The target is an ASCH domain-containing protein.

Target sequence: MKALTVKQPWALAIILDGKDVENRSRPTKYRGQLYIHAGKGWAPEGSDTVFQLTGVHYSTGSLAHGMVIGTVDLIDCHHASECADWAETGSACSEWALADQWHWILTNPRALACPFPEKGKLGLWNLAEVP

Starting nanobody binder, numbered sequentially along the chain: QVQLQESGGGLVQPGGSLRLSCAASGRIEGALRVSWFRQAPGKEREFVAVAAWDGPTAFYADSVQGRFTVSRDDAKNTVYLQMNSLKPEDTAVYYCAILIRLSPSSLKSYWGQGTQVTVSS

Backbone model:
């Protein structure tokens, strides 16, 4: 089972706030179910972006960390320069997308009924067993 | 066009329990999640709990983990916060908020007015 470690508040935003693009410096050919692991790190700009888009502010360190919290389906991956909206209009393919990044396109977010502790790893990694 | 009404606050002794209610009315189609926040006098509003709108899953701040539980009554569009083993530091005004997707590119949070919880001997 594939998992991805994501800093908060981005991890929560993917599962609960409709964040449908994960910005990464590298592409992936993987497609399918992806477990979202909320890492120990905090993305400082994430608090501001989540507030701008949702009206809710999460203070640094206030959310769950070191836990697998949900799943998504990874359905596509493209670079911002090849993004249809960027190429045609100069605007992002999603309110969550950033320039000069690979856009990992996520759909069908599902929160786990029983989130569980787990150590994070870099990039896509293999989750051995779901409790 | 969404309104939230919190209730169930009050005065309770340390170690006691309260159950807060957050009743939602109006257009709740597109609801994604409901959150509880609290604000003590002179402090910033802080996260307490968040729950998926359509399922049992909830996440909690470290300070309340194991003591607070979110539950839902879908028939009444009401979310509950069960607060057990209350401590003086839990004293605050408690707010609920619901996040709604209004369109493919638009999200909005609606907030209740708050309910006071006081934990004191």
């Amino acid at each position: 089972m594939k998992a991805l470690t994501v800093k908060q508040p981005w991890a929560l935003a993917i599962i609960l706030d409709g964040k449908d693009v994960e910005n990464r410096s590298r592409p992936t050919k993987y497609r399918g179910q992806l477990y979202i692991h909320a890492g120990k790190g905090w993305a400082p700009e994430g608090s501001d972006t989540v507030f701008q888009l949702t009206g809710v502010h999460y203070s640094t360190g206030s959310l769950a960390h070191g836990m697998v919290i949900g799943t998504v389906d990874l359905i596509d991956c493209h670079h911002a320069s090849e993004c249809a909206d960027w190429a045609e209009t100069g605007s992002a393919c999603s309110e969550w997308a950033l320039a000069d990044q690979w856009h990992w396109i996520l759909t069908n977010p599902r929160a786990l009924a029983c989130p569980f502790p787990e150590k994070g790893k870099l990039g896509l990694w293999n989750l051995a067993e779901v409790p | 066009q969404v309104q939230l009404q919190e209730s169930g606050g009050g005065l309770v002794q340390p170690g006691g329990s309260l159950r807060l209610s957050c009743a939602a009315s109006g257009r709740i189609e597109g609801a994604l999640r409901v959150s509880w926040f609290r604000q003590a006098p002179g402090k910033e509003r802080e996260f307490v709990a968040v729950a998926a709108w359509d399922g049992p899953t909830a996440f909690y701040a470290d300070s309340v983990q194991g003591r607070f539980t979110v539950s839902r009554d879908d028939a009444k569009n009401t979310v509950y916060l069960q607060m057990n083993s209350l401590k003086p530091e839990d004293t605050a005004v408690y707010y609920c908020a619901i996040l709604i997707r209004l369109s493919p590119s638009s999200l909005k949070s609606y907030w209740g007015q708050g309910t006071q919880v006081t934990v004191s001997s």

Every structure and effect described here comes from computational prediction, not from measurement.

Q: Round 1 replaces S with N at position 105, in the binder's CDR3, where serine only grazes target E95. How does the design fare?

A: It ranks better and becomes the parent, the design that further replacements build on. N105 also just grazes E95, so the contacts do not explain the gain.

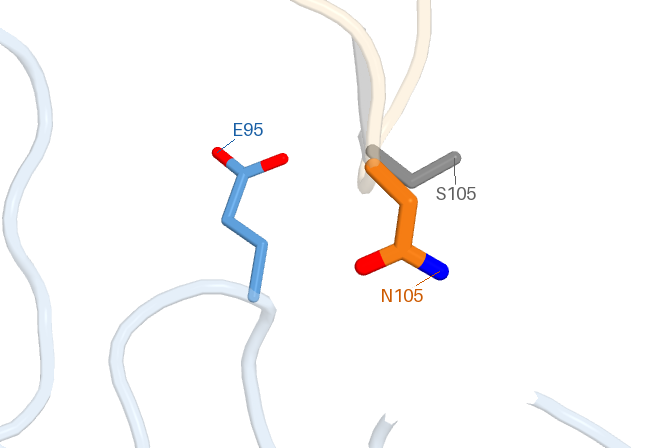
S to N at position 105 near target E95, with the old side chain gray, the new one orange and the target blue. The close-ups each come from a single predicted structure, whose polar contacts are dashed; a bond that most other predictions lack is treated as absent in the text.

Q: Binder R101, in CDR3, forms a salt bridge with target E95 and a hydrogen bond to the backbone of G18. What does R to Y at position 101 do?

A: Computed binding goes down sharply, and R101 stays. Tyrosine keeps the bond to G18 but has no charge to pair with E95, which suggests that the salt bridge matters.

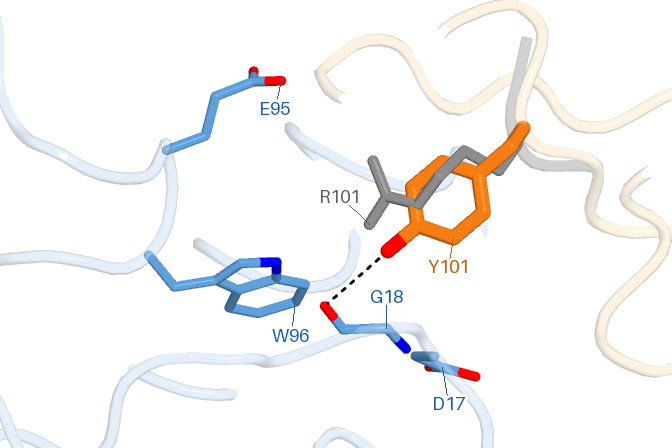
R to Y at position 101, with target D17, G18, E95 and W96.

Q: In CDR1, binder R33 rests against target L16 and forms a salt bridge with D17. What follows from R to K at position 33?

A: The variant ranks far worse and is dropped. The model cannot place it on the target with confidence. Lysine keeps the charge, so the shape and hydrogen-bonding geometry of the side chain probably count for more here.

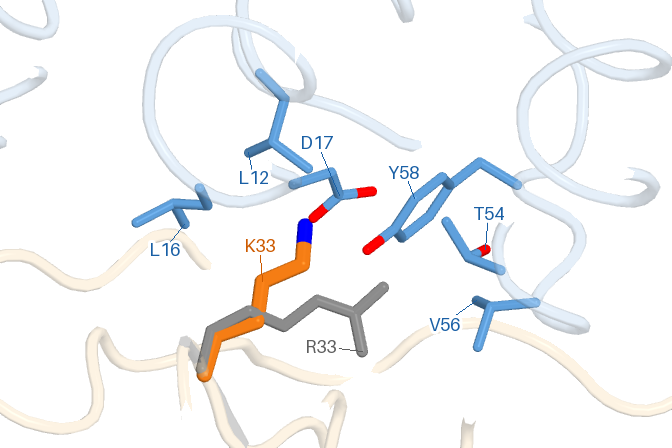
R to K at position 33, overlaid on the parent's pose, with target L16, D17 and neighbors.

Q: Round 4 combines L to V at position 32 in CDR1 with V to E at position 50 in CDR2. Binder L32 lies against target D17, and V50 against L16. What is the result?

A: The pair is predicted to impair binding severely and is discarded. No reliable binding mode emerges. Burying a charged glutamate against L16 could be costly, but the two replacements cannot be judged separately.

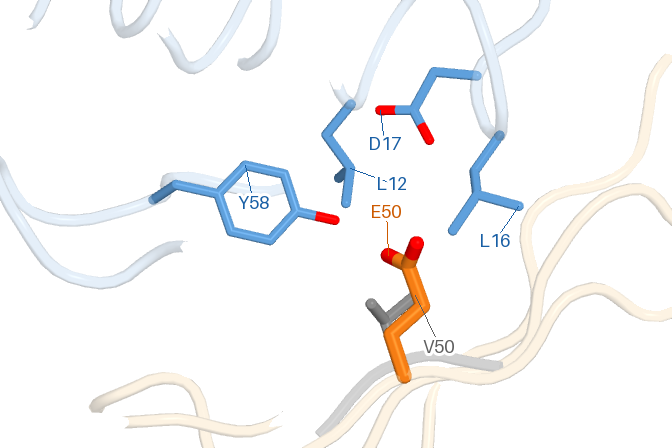
V to E at position 50, overlaid on the parent's pose, with target L12, L16, D17 and Y58.

Q: Binder A52, in CDR2, only brushes target L16, as N105 does E95. What happens with A to P at position 52 plus N to R at position 105?

A: Together they are predicted to boost binding, and both enter the parent. P52 packs against L16, and the long arginine reaches the backbone of target A92 with a hydrogen bond, while binder P56 loses contact with target A113. Either new contact could contribute.

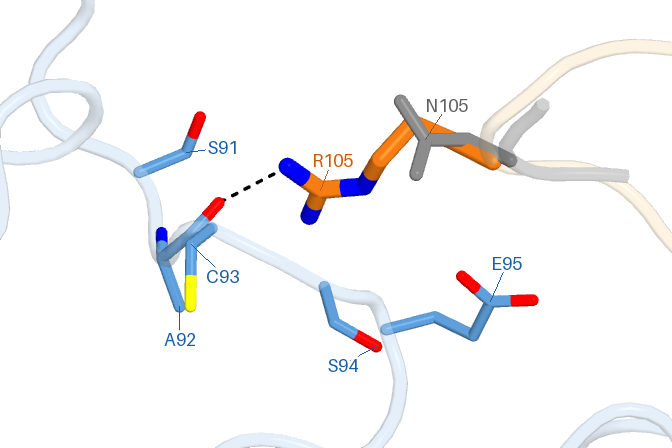
N to R at position 105, with target S91 through E95.

Q: Round 6 tries P to R at position 52 and R to Y at position 105, the binder residues that meet target L16 and A92. How does it compare?

A: It ranks far worse, with no dependable placement on the target, so the parent stands. A large charged residue may fit poorly beside L16, though the tyrosine could also be responsible.

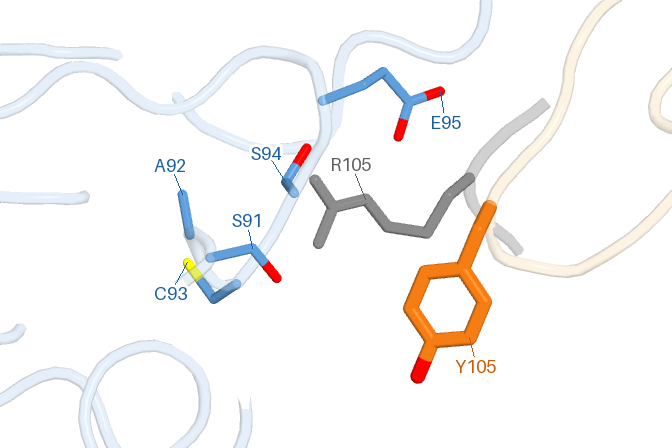
R to Y at position 105, overlaid on the parent's pose, with target S91 through E95.

Q: What about R to S at position 105 alone, where the binder's arginine bonds to the backbone of target A92?

A: Computed binding goes down, and R105 is retained. Serine sits against E95 but makes no bond to A92, and binder L107 loses its contact with target W96. Arginine's reach toward this target loop seems useful.

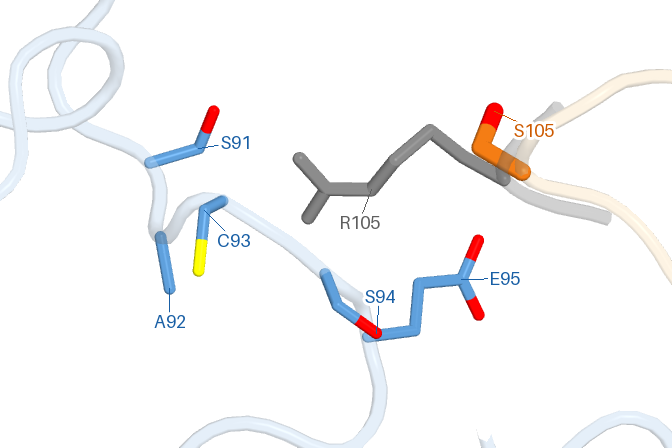
R to S at position 105, with target S91 through E95.

Q: Binder F59, in CDR2, nestles among target L12, L16, I69 and P115. What is the effect of F to R at position 59?

A: It is predicted to diminish binding greatly, and F59 stays. The model finds no convincing complex. These target residues are all nonpolar, so they probably offer a charged group nothing in exchange for the water it sheds.

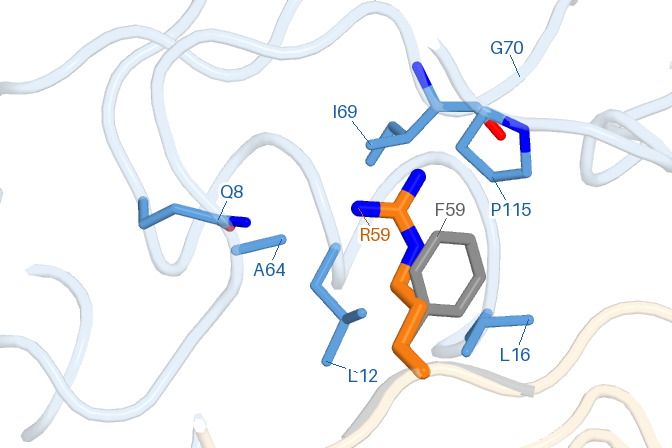
F to R at position 59, overlaid on the parent's pose, with target L12, L16, I69, P115 and neighbors.

Q: Round 9 makes the replacement R to N at position 33, where the binder's arginine contacts target L16 and pairs with D17. How does it rank?

A: It ranks better, and N33 joins the parent. Asparagine hydrogen-bonds to both D17 and the backbone of L16. Given the lysine result, well-placed hydrogen bonds appear to matter more here than positive charge.

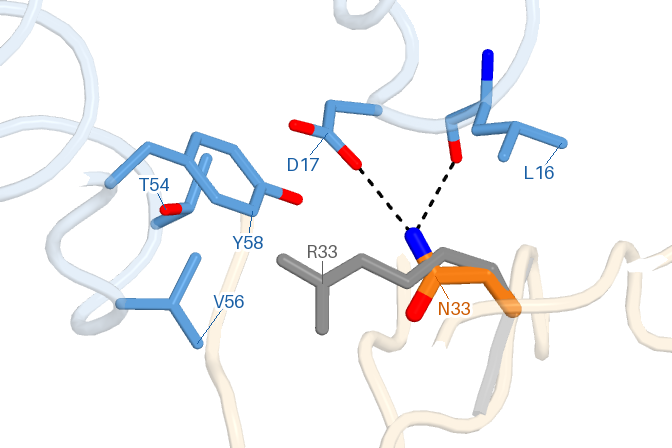
R to N at position 33, with target L16, D17, T54, V56 and Y58.

Q: In the current parent, binder R105 bonds to the backbone of target A92 and also lies against D85, forming a salt bridge. What does R to K at position 105 do?

A: Computed binding is essentially unchanged, so R105 remains. Lysine keeps the salt bridge and the A92 bond, adds a hydrogen bond to target S91 and touches C93. Either long, positive side chain seems to suit this site.

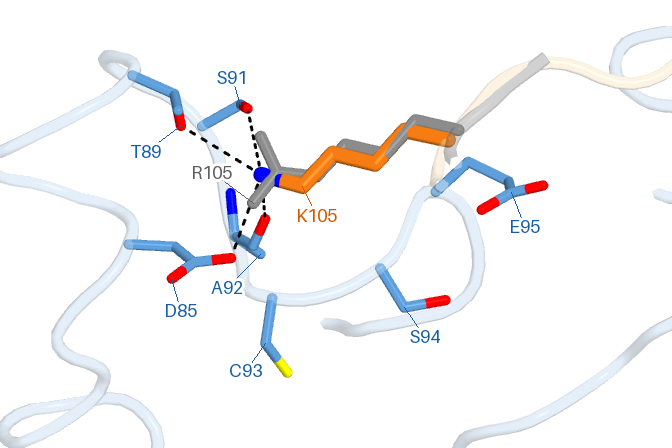
R to K at position 105, with target D85, T89 and S91 through E95.

Q: Binder P104, in CDR3, makes only glancing contact with target E95. What comes of P to V at position 104?

A: The design ranks about the same, and the parent keeps P104. Valine is just as peripheral, which probably explains the tolerance.

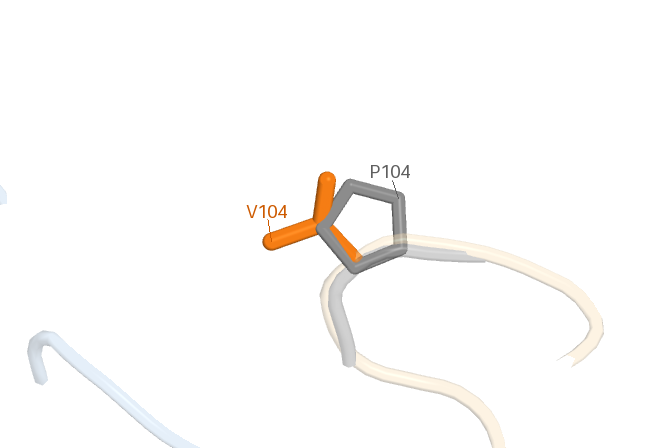
P to V at position 104, with no target residue near enough to draw.

Q: Round 12 pairs P to A at position 52 with W to M at position 53. Binder P52 packs against target L16, while W53 has no consistent target contact. What is the outcome?

A: The variant is predicted to bind about as well, and neither replacement is adopted. A52 only skims target L16 and A111, M53 has no lasting contact, and a few contacts shift elsewhere. Proline may therefore be dispensable, although the second replacement clouds the comparison.

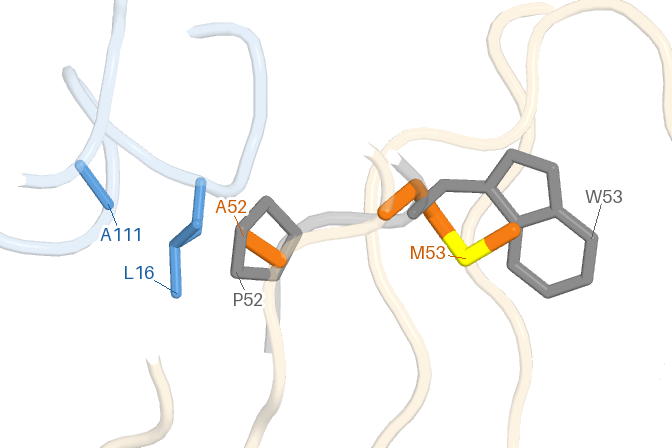
P to A at position 52 and W to M at position 53, with target L16 and A111.

Q: Binder F59 now touches target L12, L16, I69, A111 and P115. How does F to W at position 59 fare?

A: It is predicted to bind worse, so F59 is kept. Tryptophan holds four of those partners but loses P115, while binder T57 and R105 stop packing against target L112 and D85, respectively. The larger ring may nudge the binder out of position.

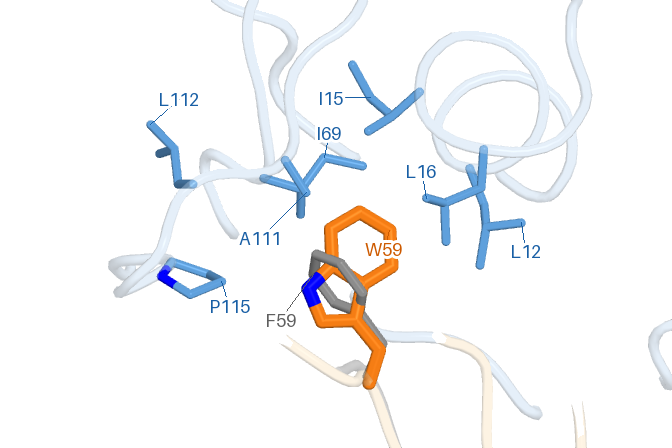
F to W at position 59, with target L12, L16, I69, A111, P115 and neighbors.

Q: Round 14 combines R to Q at position 101 with K to E at position 108. Binder R101 engages target G18 and E95, and K108 grazes T54. What happens?

A: Computed binding goes down steeply, and the pair is set aside. Neither new residue holds a target contact, and binder V50, T57 and L107 lose packing, though R105 gains contact with target C93. Losing the E95 salt bridge would fit round 2, but E108 may share the blame.

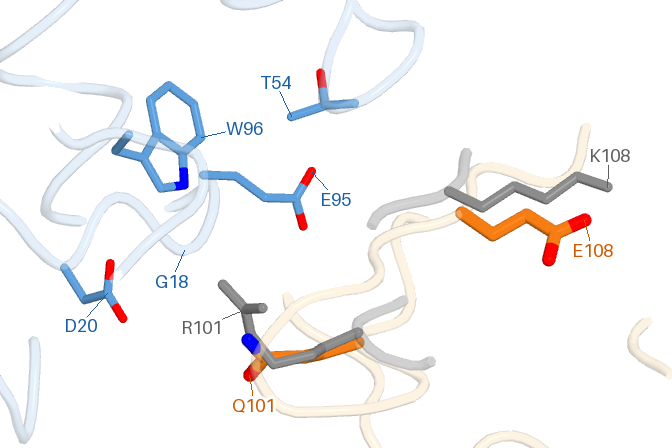
R to Q at position 101 and K to E at position 108, with target G18, D20, T54, E95 and W96.

Q: Binder L107, in CDR3, leans on target W96. What does L to N at position 107 bring?

A: The design ranks far worse, and L107 stays. Asparagine merely brushes target D17, L53 and E95, and binder R101 loses its salt bridge. Nonpolar packing against the tryptophan probably helps hold CDR3 in place.

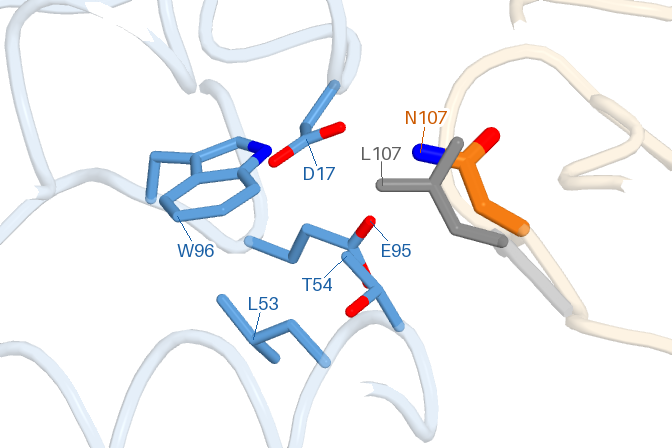
L to N at position 107, with target D17, L53, T54, E95 and W96.

Q: Also in CDR3, binder L99 packs against target D17 and T54. What is the effect of L to S at position 99?

A: It is predicted to impair binding badly and is not carried forward. Serine only skims target T54 and V56, and binder V50, R105 and L107 each lose a packing contact. Leucine's bulk likely fills a space that supports the wider interface.

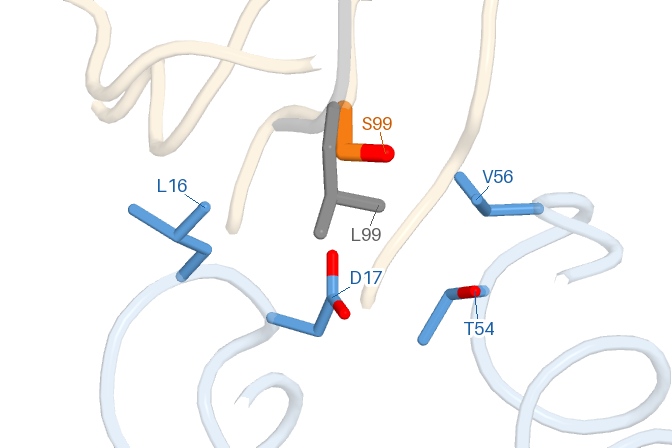
L to S at position 99, with target L16, D17, T54 and V56.

Q: Binder N33 hydrogen-bonds to target D17 and the backbone of L16. What follows from N to W at position 33?

A: The variant is predicted to bind far worse, and N33 stays. No trustworthy complex is obtained. The broad, rigid ring probably cannot fit here or reproduce asparagine's bonds.

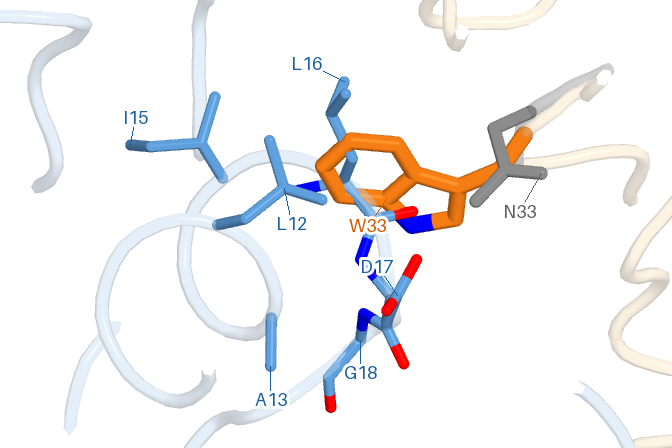
N to W at position 33, overlaid on the parent's pose, with target L16, D17 and neighbors.

The best design overall is the parent from round 9. It differs from the start by N33, P52 and R105, ranks far better, and has a confidently predicted interface.

Final sequence: QVQLQESGGGLVQPGGSLRLSCAASGRIEGALNVSWFRQAPGKEREFVAVAPWDGPTAFYADSVQGRFTVSRDDAKNTVYLQMNSLKPEDTAVYYCAILIRLSPRSLKSYWGQGTQVTVSS

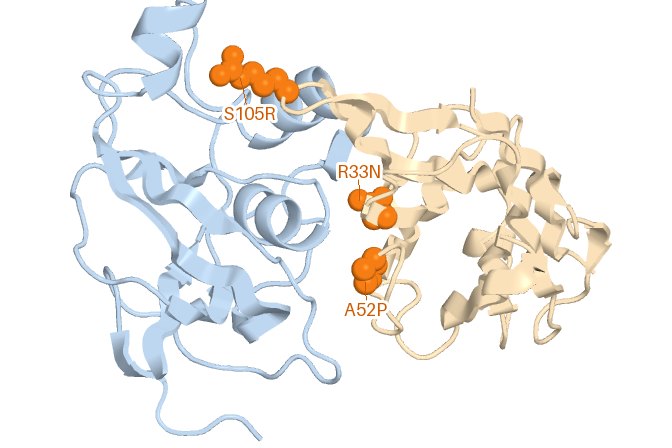
The final complex, with the target pale blue, the binder pale orange and side chains that differ from the start as orange spheres.

The predictions favor nonpolar side chains over the target patch around L12, L16, I69 and P115, with phenylalanine at binder position 59 and V50 alongside. In CDR3 they favor leucine at 99, against target D17 and T54, and at 107, against W96. Polar contacts complete the fit: asparagine at 33 for target L16 and D17, arginine at 101 for G18 and E95, and arginine or lysine at 105 for D85 and A92.

Other modelled contacts are untested. Binder T57 and S109 bond to the target backbone at L112 and A113 and at T54, respectively, while framework F37, F47 and W111 cover target V56, Y58 and L63. Binder positions 53 and 104 look tolerant, as does alanine at 52. The predictions argue against charge or extra bulk at 59, lysine or tryptophan at 33, small polar residues at 99 or 107, and losing the positive charge at 101.